Reading an antibody interface with an Imm45 family immunity protein

This site asks a binder to cover exposed aromatic and aliphatic side chains while also satisfying the charges, of both signs, that surround them. The target is an Imm45 family immunity protein from Gammaproteobacteria, and the binder is an antibody Fv. All structures and binding outcomes here are predictions, with no measurements behind them.

Target: MKKLIDHPEGFASHGTILRFPAEWPYEDIVDMMLISIPDGDSEFGLVVTTGHKAGLILVKLPGECESPFGRGVRHEWLISNWDKWIYPECNASDVHFMENYPPASSERGRTT

Starting Fv: VH: QVQLVQSGAEVKKPGSSVKVSCKASGYISIRQVISWVRQAPGQGLEYLGYILFRNGDTNYNEKFKGRVTITADKSTSTAYMELSSLRSEDTAVYYCARGLYYFGDITKMKVWGQGTMVTVSS VL: DVVMTQSPLSLPVTLGQPASISCRSSQSLVHSDGDTLLNWFQQRPGQSPRRLIYKNSKRSSGVPDRFSGSGSGTDFTLKISRVEAEDVGVYYCMQNLQLPTTFGQGTKLEIK

Predicted structure:
């Protein structure tokens, strides 16, 4: 996974995983996925994908999060708005991301 | 890191009201919860209630029989606690403390204000 | 209301020696997610409370590892492995499971 702060000029599309350290009510590490939500000020939201809170929608992101050129959430916006919108209990510098979960492996698939 | 700064000390007469403010600065969250706790001189900590900044929902300790009202102003990131019908036993340091709201769970009281002394005397 | 009972209420300790503070709750503090929602706070003279331990055994950021929390169900213990002069103050347990939130009476730690 890549550190979010090392890629400030990047964009996140749906399926992007944000992984970061957390406290209760999350586990010690939590993943959130960027999802497409057609009815908001932006087309994007975050859902928890790990642990006891998995499947719950954390937030619909505001329209200002989106790229002016097309569809994607600006990394710069995520970094600058991390505390307000996402999770103030960790620094944005501790957040990692990947474009999506890797595809599931066939039959023996849990070894990677 | 968030900091909580409370309004200054107050001296009040029995039967009056006091309103204490708590301003959050630094890293502000839409999930902010401000709780209020008091401590009478030489005594322990006592919960008064909280407010969710997201929607203004409150919880109050019934012990105060509806004498406590907690409000928030999102635009200034400030919470207020008002205690009415003051009695001498309400003399205490009043603290605000910040937590966060996630899916019905509240992380309480990680960051505390400096406290506000309220003295009720005739 | 959940009653939190601390013992001892006064704890004189020799510098460098261990200290142990008990807290008992009138009801189980186990959340539906399996976590135990007991917190410990330290209040140094003239200061606001400071969270030491959350979720029964997790140290807050910046808390020295000489502090540890343990216990289960309704019986909990805060331990200081080697008391230092800066540890003087009052220690409170708090339950974060049910409203109203309730605290123990406090344990005053003093240096002999």
């Amino acid at each position: 996974m890549k550190k979010l702060i090392d890629h400030p000029e990047g964009f996140a599309s749906h399926g992007t995983i944000l992984r970061f350290p957390a406290e209760w009510p999350y586990e010690d590490i939590v993943d959130m996925m960027l999802i497409s939500i057609p009815d908001g000020d932006s087309e994007f939201g975050l859902v928890v994908t790990t642990g006891h809170k998995a499947g719950l929608i954390l937030v619909k992101l505001p329209g200002e999060c989106e790229s002016p050129f097309g569809r994607g959430v600006r990394h710069e916006w995520l970094i600058s708005n991390w505390d307000k919108w996402i999770y103030p209990e960790c620094n944005a510098s501790d957040v990692h991301f990947m474009e999506n979960y890797p595809p599931a492996s066939s039959e023996r698939g849990r070894t990677t | 890191q968030v900091q909580l700064v409370q309004s200054g000390a107050e001296v009040k007469k029995p039967g009056s009201s006091v309103k204490v403010s708590c301003k959050a600065s630094g890293y502000i969250s839409i999930r902010q919860v401000i709780s209020w706790v008091r401590q009478a001189p030489g005594q322990g900590l006592e919960y008064l209630g909280y407010i969710l900044f997201r929607n203004g929902d409150t919880n109050y300790n019934e012990k105060f029989k509806g004498r406590v009202t907690i409000t928030a102003d999102k635009s200034t990131s400030t919470a207020y606690m008002e205690l009415s019908s003051l009695r001498s036993e309400d003399t205490a340091v009043y603290y605000c403390a910040r937590g966060l709201y996630y899916f019905g769970d509240i992380t309480k009281m990680k960051v505390w204000g400096q406290g506000t002394m309220v003295t009720v005397s005739s | 209301d959940v009653v939190m009972t601390q013992s001892p209420l006064s704890l004189p300790v020799t510098l460098g020696q261990p200290a142990s503070i008990s807290c008992r709750s009138s009801q189980s503090l186990v959340h539906s997610d399996g976590d135990t929602l007991l917190n410990w706070f330290q209040q140094r003279p003239g200061q606001s409370p400071r969270r030491l331990i959350y979720k029964n055994s997790k140290r807050s950021s910046g808390v020295p590892d000489r502090f540890s929390g343990s216990g289960s169900g309704t019986d909990f213990t805060l331990k200081i492995s080697r008391v230092e002069a800066e540890d003087v103050g009052v220690y409170y347990c708090m339950q974060n499971l049910q409203l109203p939130t309730t605290f123990g009476q406090g344990t005053k730690l003093e240096i002999k």

Numbering is sequential along each chain. Binder residues are labelled heavy or light, and the rest are the target's. Each trial modifies the baseline, meaning the best design so far.

At the start, heavy Phe103 in CDR-H3 lies against a largely hydrophobic patch, both chains gather around target Trp24, and heavy CDR-H1 runs past target Lys84 and Trp85. Salt bridges reach target Glu23, Asp28, Lys53 and Glu89.

1. The predicted effect of heavy D105I on binding is severely detrimental. Heavy Asp105, in CDR-H3, rests against target Trp24 and Pro25 and forms a salt bridge with Lys53. The isoleucine variant cannot be placed reliably on the target, so its contacts are unknown. A reasonable inference is that extra hydrocarbon cannot compensate for depriving the lysine of its counter-charge. The aspartate stays.

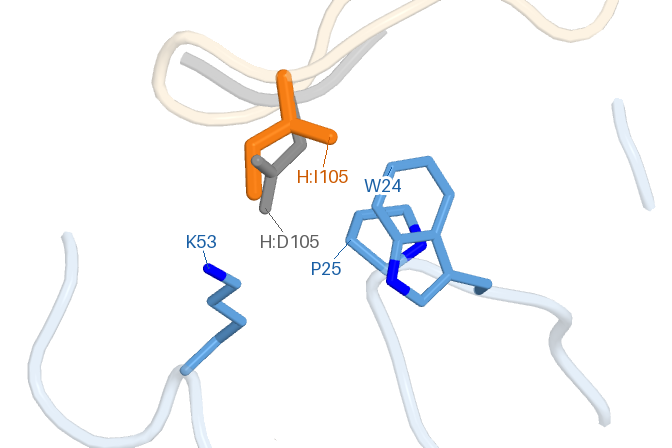
Heavy D105I beside target Trp24, Pro25 and Lys53, with the old side chain gray, the new one orange and the target's residues blue. The close-ups each come from a single predicted structure, whose polar contacts are dashed; the discussion ignores those that don't recur across predictions.

2. Light Y54R brings a loss in modelled complex formation. This framework tyrosine lies against target Glu23, and arginine keeps that contact while adding a salt bridge, so the contacts alone do not explain the loss. However, Glu23 already pairs with light Arg51 and heavy Lys110. A third positive charge may crowd them, and the flat ring may simply fit better.

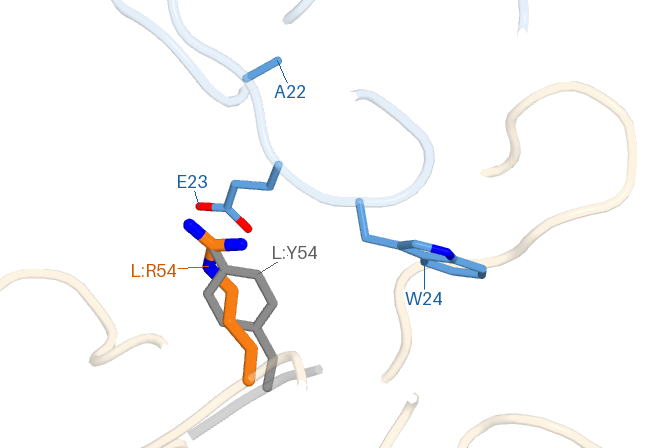
Light Y54R with target Ala22, Glu23 and Trp24.

3. Variant heavy I28L+R31Q is predicted to be a compromised binder. In CDR-H1, heavy Ile28 only grazes target Asp83 and Lys84, whereas the leucine makes a backbone-to-backbone hydrogen bond with Lys84. Heavy Gln31 still touches target Leu58 but lacks the arginine's hydrogen bond to its backbone, and heavy Tyr102 gains contact with Leu58. The missing bond is a plausible cause, although neither mutation is tested alone. Both are dropped.

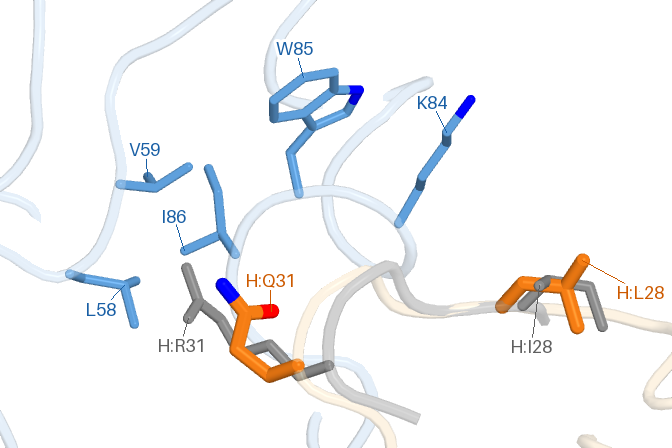
Heavy I28L+R31Q near target Leu58, Val59, Lys84, Trp85 and Ile86.

4. The effect of light D33I on computed binding is detrimental. Light Asp33, in CDR-L1, hydrogen-bonds to target Trp24 and meets His52 through both packing and a backbone hydrogen bond. Isoleucine retains only the packing against His52. Its side chain cannot accept a hydrogen bond, which probably matters beside the tryptophan's indole NH.

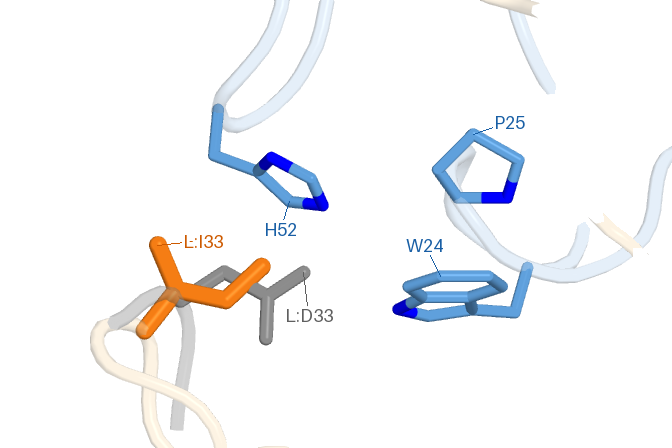
Light D33I with target Trp24, Pro25 and His52.

5. Heavy I28T+T107S makes essentially no difference to predicted complex formation. Threonine at heavy position 28 brushes target Asp83 and Lys84 as lightly as isoleucine does. In CDR-H3, heavy Ser107 gives up most of the threonine's contact with target Trp24, while heavy Tyr102 picks up target Leu58. These changes may offset one another, so a neutral pair need not mean two neutral mutations. The baseline is unchanged.

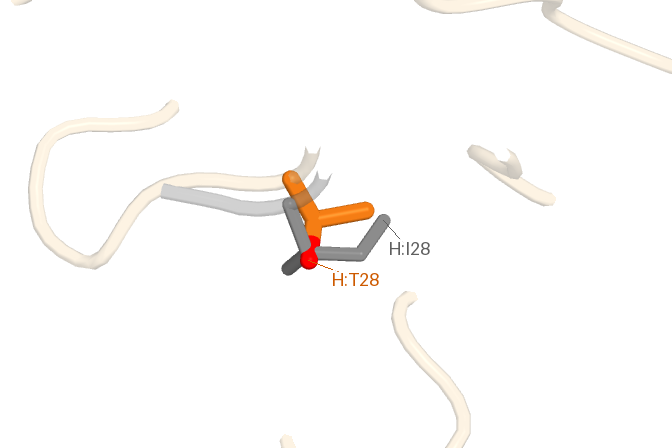
Heavy I28T, with no target residue near enough to be drawn.

6. Variant heavy F103Y behaves in the model as a badly compromised binder. Heavy Phe103 contacts target Tyr26, Val48, Lys53, Leu56, Ile57 and Leu58, but with tyrosine no dependable complex emerges. The only addition is a hydroxyl, which suggests that this patch has little spare room or no good partner for a buried polar group.

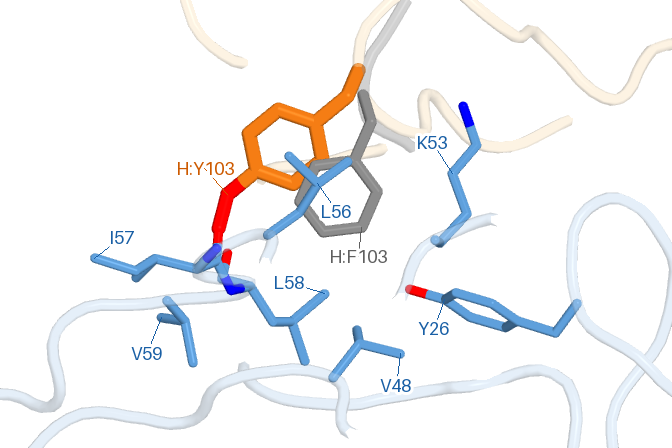
Heavy F103Y among target Tyr26, Val48, Lys53 and Leu56 through Val59.

7. Light D33T has an unfavorable effect on predicted binding. Like isoleucine, threonine stays against target His52 but loses the aspartate's hydrogen bonds to Trp24 and His52. Polarity alone is apparently insufficient. The position may need the carboxylate's charge and geometry, or may tolerate poorly the beta branching common to both replacements.

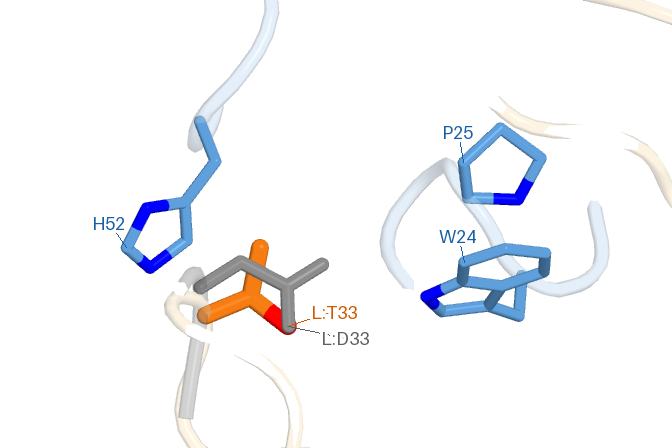
Light D33T with target Trp24, Pro25 and His52.

8. Heavy F103I causes a large loss in computed complex formation. In place of the phenylalanine's broad contact with the hydrophobic patch, there is again no trustworthy bound arrangement to inspect. Isoleucine is nonpolar, but shorter and branched. Taken with the tyrosine result, this suggests that the patch selects for the size and shape of a plain phenyl ring.

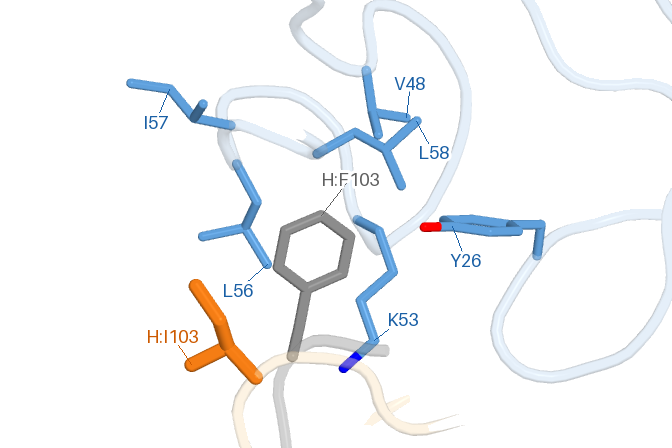
Heavy F103I among target Tyr26, Val48, Lys53, Leu56, Ile57 and Leu58.

9. Variant heavy K108S is predicted to be an improved binder and becomes the baseline. Neither lysine nor serine at this CDR-H3 position makes lasting contact with the target. Elsewhere, heavy Tyr102 gains contact with target Leu58, and heavy Lys110 stops packing against Glu89 while keeping its salt bridges. The benefit is probably indirect, perhaps through loop shape or reduced charge repulsion, but the contacts do not settle it.

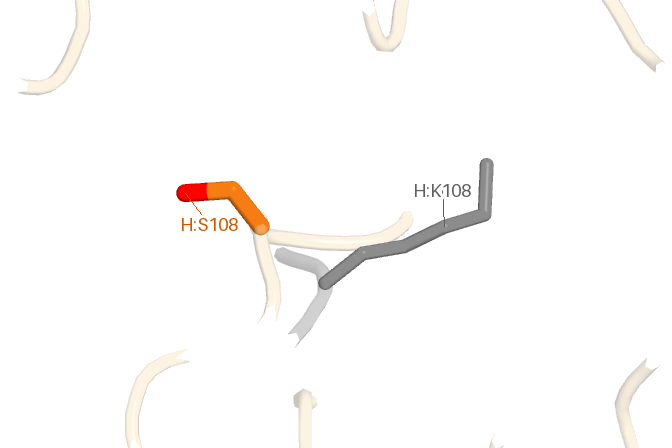
Heavy K108S, with no target residue within drawing distance.

10. The expected effect of heavy K110G on binding is detrimental. Heavy Lys110, in CDR-H3, forms salt bridges with target Glu23 and Glu89, and glycine reaches neither. Losing those pairs is the likely cost, possibly with added loop flexibility. Compared with heavy position 108, this shows how differently two nearby lysines can matter. This one is kept.

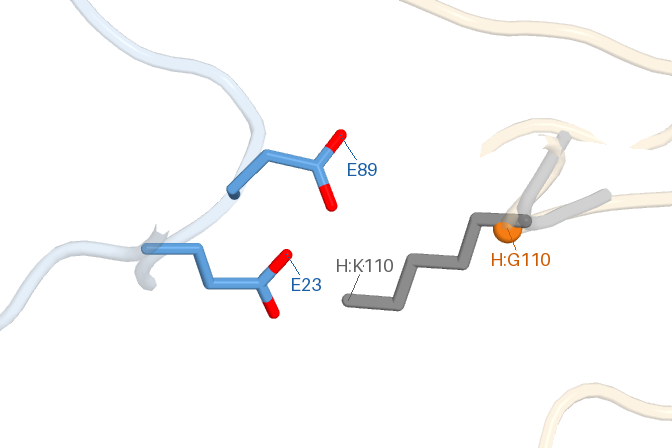
Heavy K110G with target Glu23 and Glu89.

11. Light L37F produces a steep loss in modelled complex formation. Light Leu37, in CDR-L1, sits against target Trp24, while phenylalanine holds no consistent target contact. The heavy chain's contacts also shift: heavy Arg98 loses its salt bridge with Glu89, heavy Tyr102 trades Tyr26 for Trp24, heavy Phe103 trades Ile57 for Pro25, and heavy Tyr27 gains Pro88. The larger ring seems to disturb how the whole Fv sits, and leucine stays.

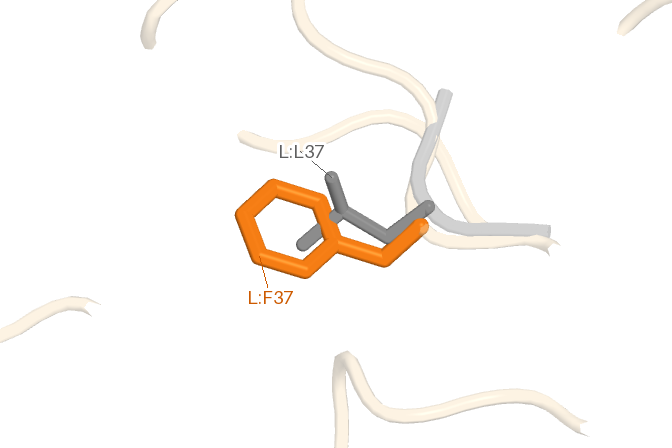
Light L37F, with the old binder overlaid on the new pose and no target residue close enough to show.

12. Variant heavy T107S comes out as a weaker predicted binder. The threonine packs against target Trp24, which serine only skims, presumably for want of the methyl group. A new hydrogen bond from heavy Arg31 to the backbone of target Trp85 does not make up the difference. The neutral result in trial 5 includes heavy I28T and lacks heavy K108S, so the cost may depend on context.

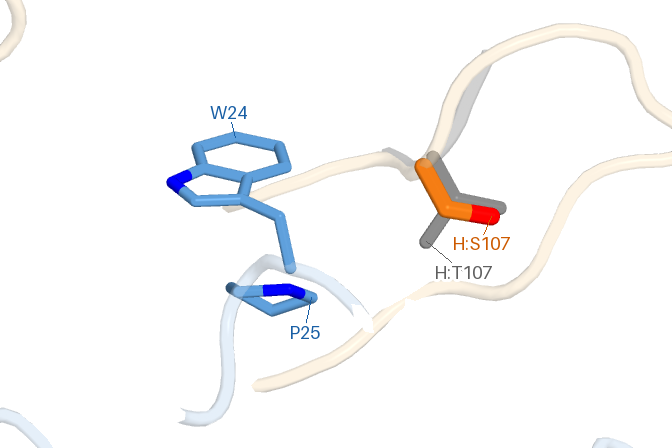
Heavy T107S with target Trp24 and Pro25.

13. The effect of heavy G99S + light N56V on predicted binding is favorable, and both join the baseline. The positions lie in CDR-H3 and CDR-L2 respectively, and neither engages the target steadily before or after, so contacts offer no explanation. Replacing glycine can restrain a loop, and valine may alter local packing, but the gain cannot be assigned to either mutation.

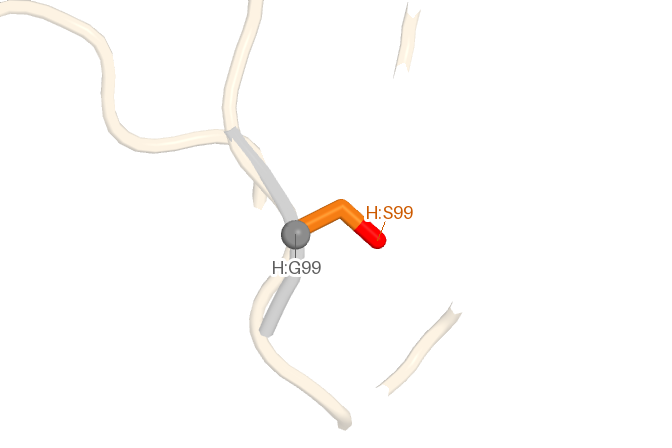
Heavy G99S, with no target residue near enough to appear.

14. Heavy Y101V gives a gain in computed complex formation and is carried forward. Neither side chain makes persistent target contact, although the flanking heavy Leu100 and Tyr102 both do. Heavy Arg31 gains a hydrogen bond to the backbone of target Trp85, but that bond also accompanies the loss in trial 12, making it a doubtful explanation alone. The smaller, beta-branched valine may help CDR-H3 present its contact residues.

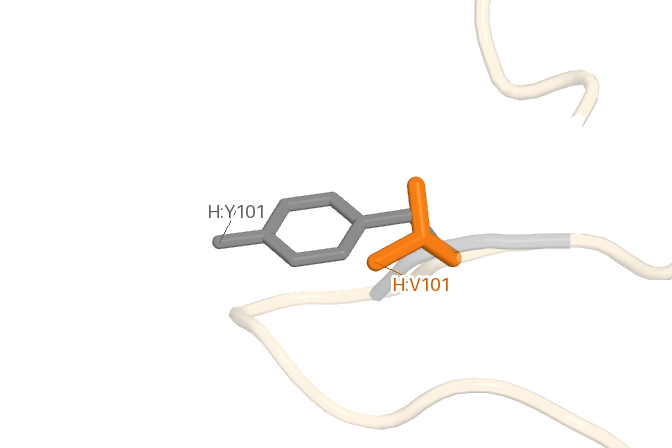
Heavy Y101V, with no target residue close enough to draw.

The best design combines heavy G99S+Y101V+K108S with light N56V. It has a confidently modelled interface and ranks far above the start in predicted binding.

Final Fv: VH: QVQLVQSGAEVKKPGSSVKVSCKASGYISIRQVISWVRQAPGQGLEYLGYILFRNGDTNYNEKFKGRVTITADKSTSTAYMELSSLRSEDTAVYYCARSLVYFGDITSMKVWGQGTMVTVSS VL: DVVMTQSPLSLPVTLGQPASISCRSSQSLVHSDGDTLLNWFQQRPGQSPRRLIYKVSKRSSGVPDRFSGSGSGTDFTLKISRVEAEDVGVYYCMQNLQLPTTFGQGTKLEIK

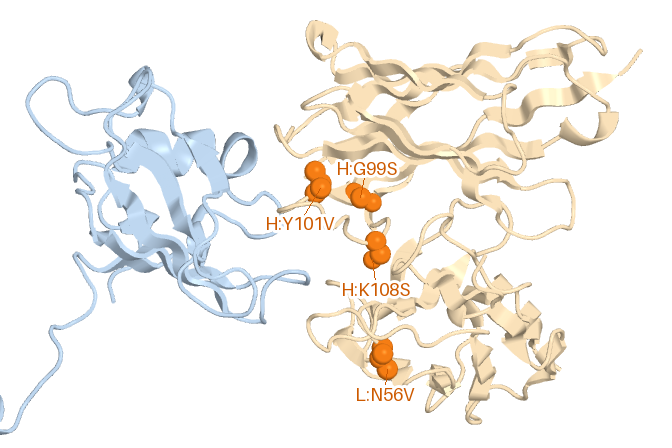
The whole final complex, with the target pale blue, the binder pale orange and side chains that differ from the start as orange spheres.

For this target, the predictions favor phenylalanine at heavy 103 on the hydrophobic patch and aspartate at heavy 105 opposite target Lys53. Around target Trp24 they favor the hydrogen-bonding carboxylate of light Asp33, the moderate bulk of light Leu37 and, less firmly, the methyl-bearing heavy Thr107. The acidic Glu23 and Glu89 are well matched by heavy Lys110, with tyrosine retained at light 54. Heavy Arg31 is probably worth keeping, though the evidence comes from a paired mutation.

The changes to avoid are a hydroxyl or a branched aliphatic side chain at heavy 103, a bulky ring at light 37, another positive charge beside Glu23, and removal of established polar partners. The predicted gains come from keeping the contact residues intact and changing loop positions that make no steady target contact, chiefly in CDR-H3.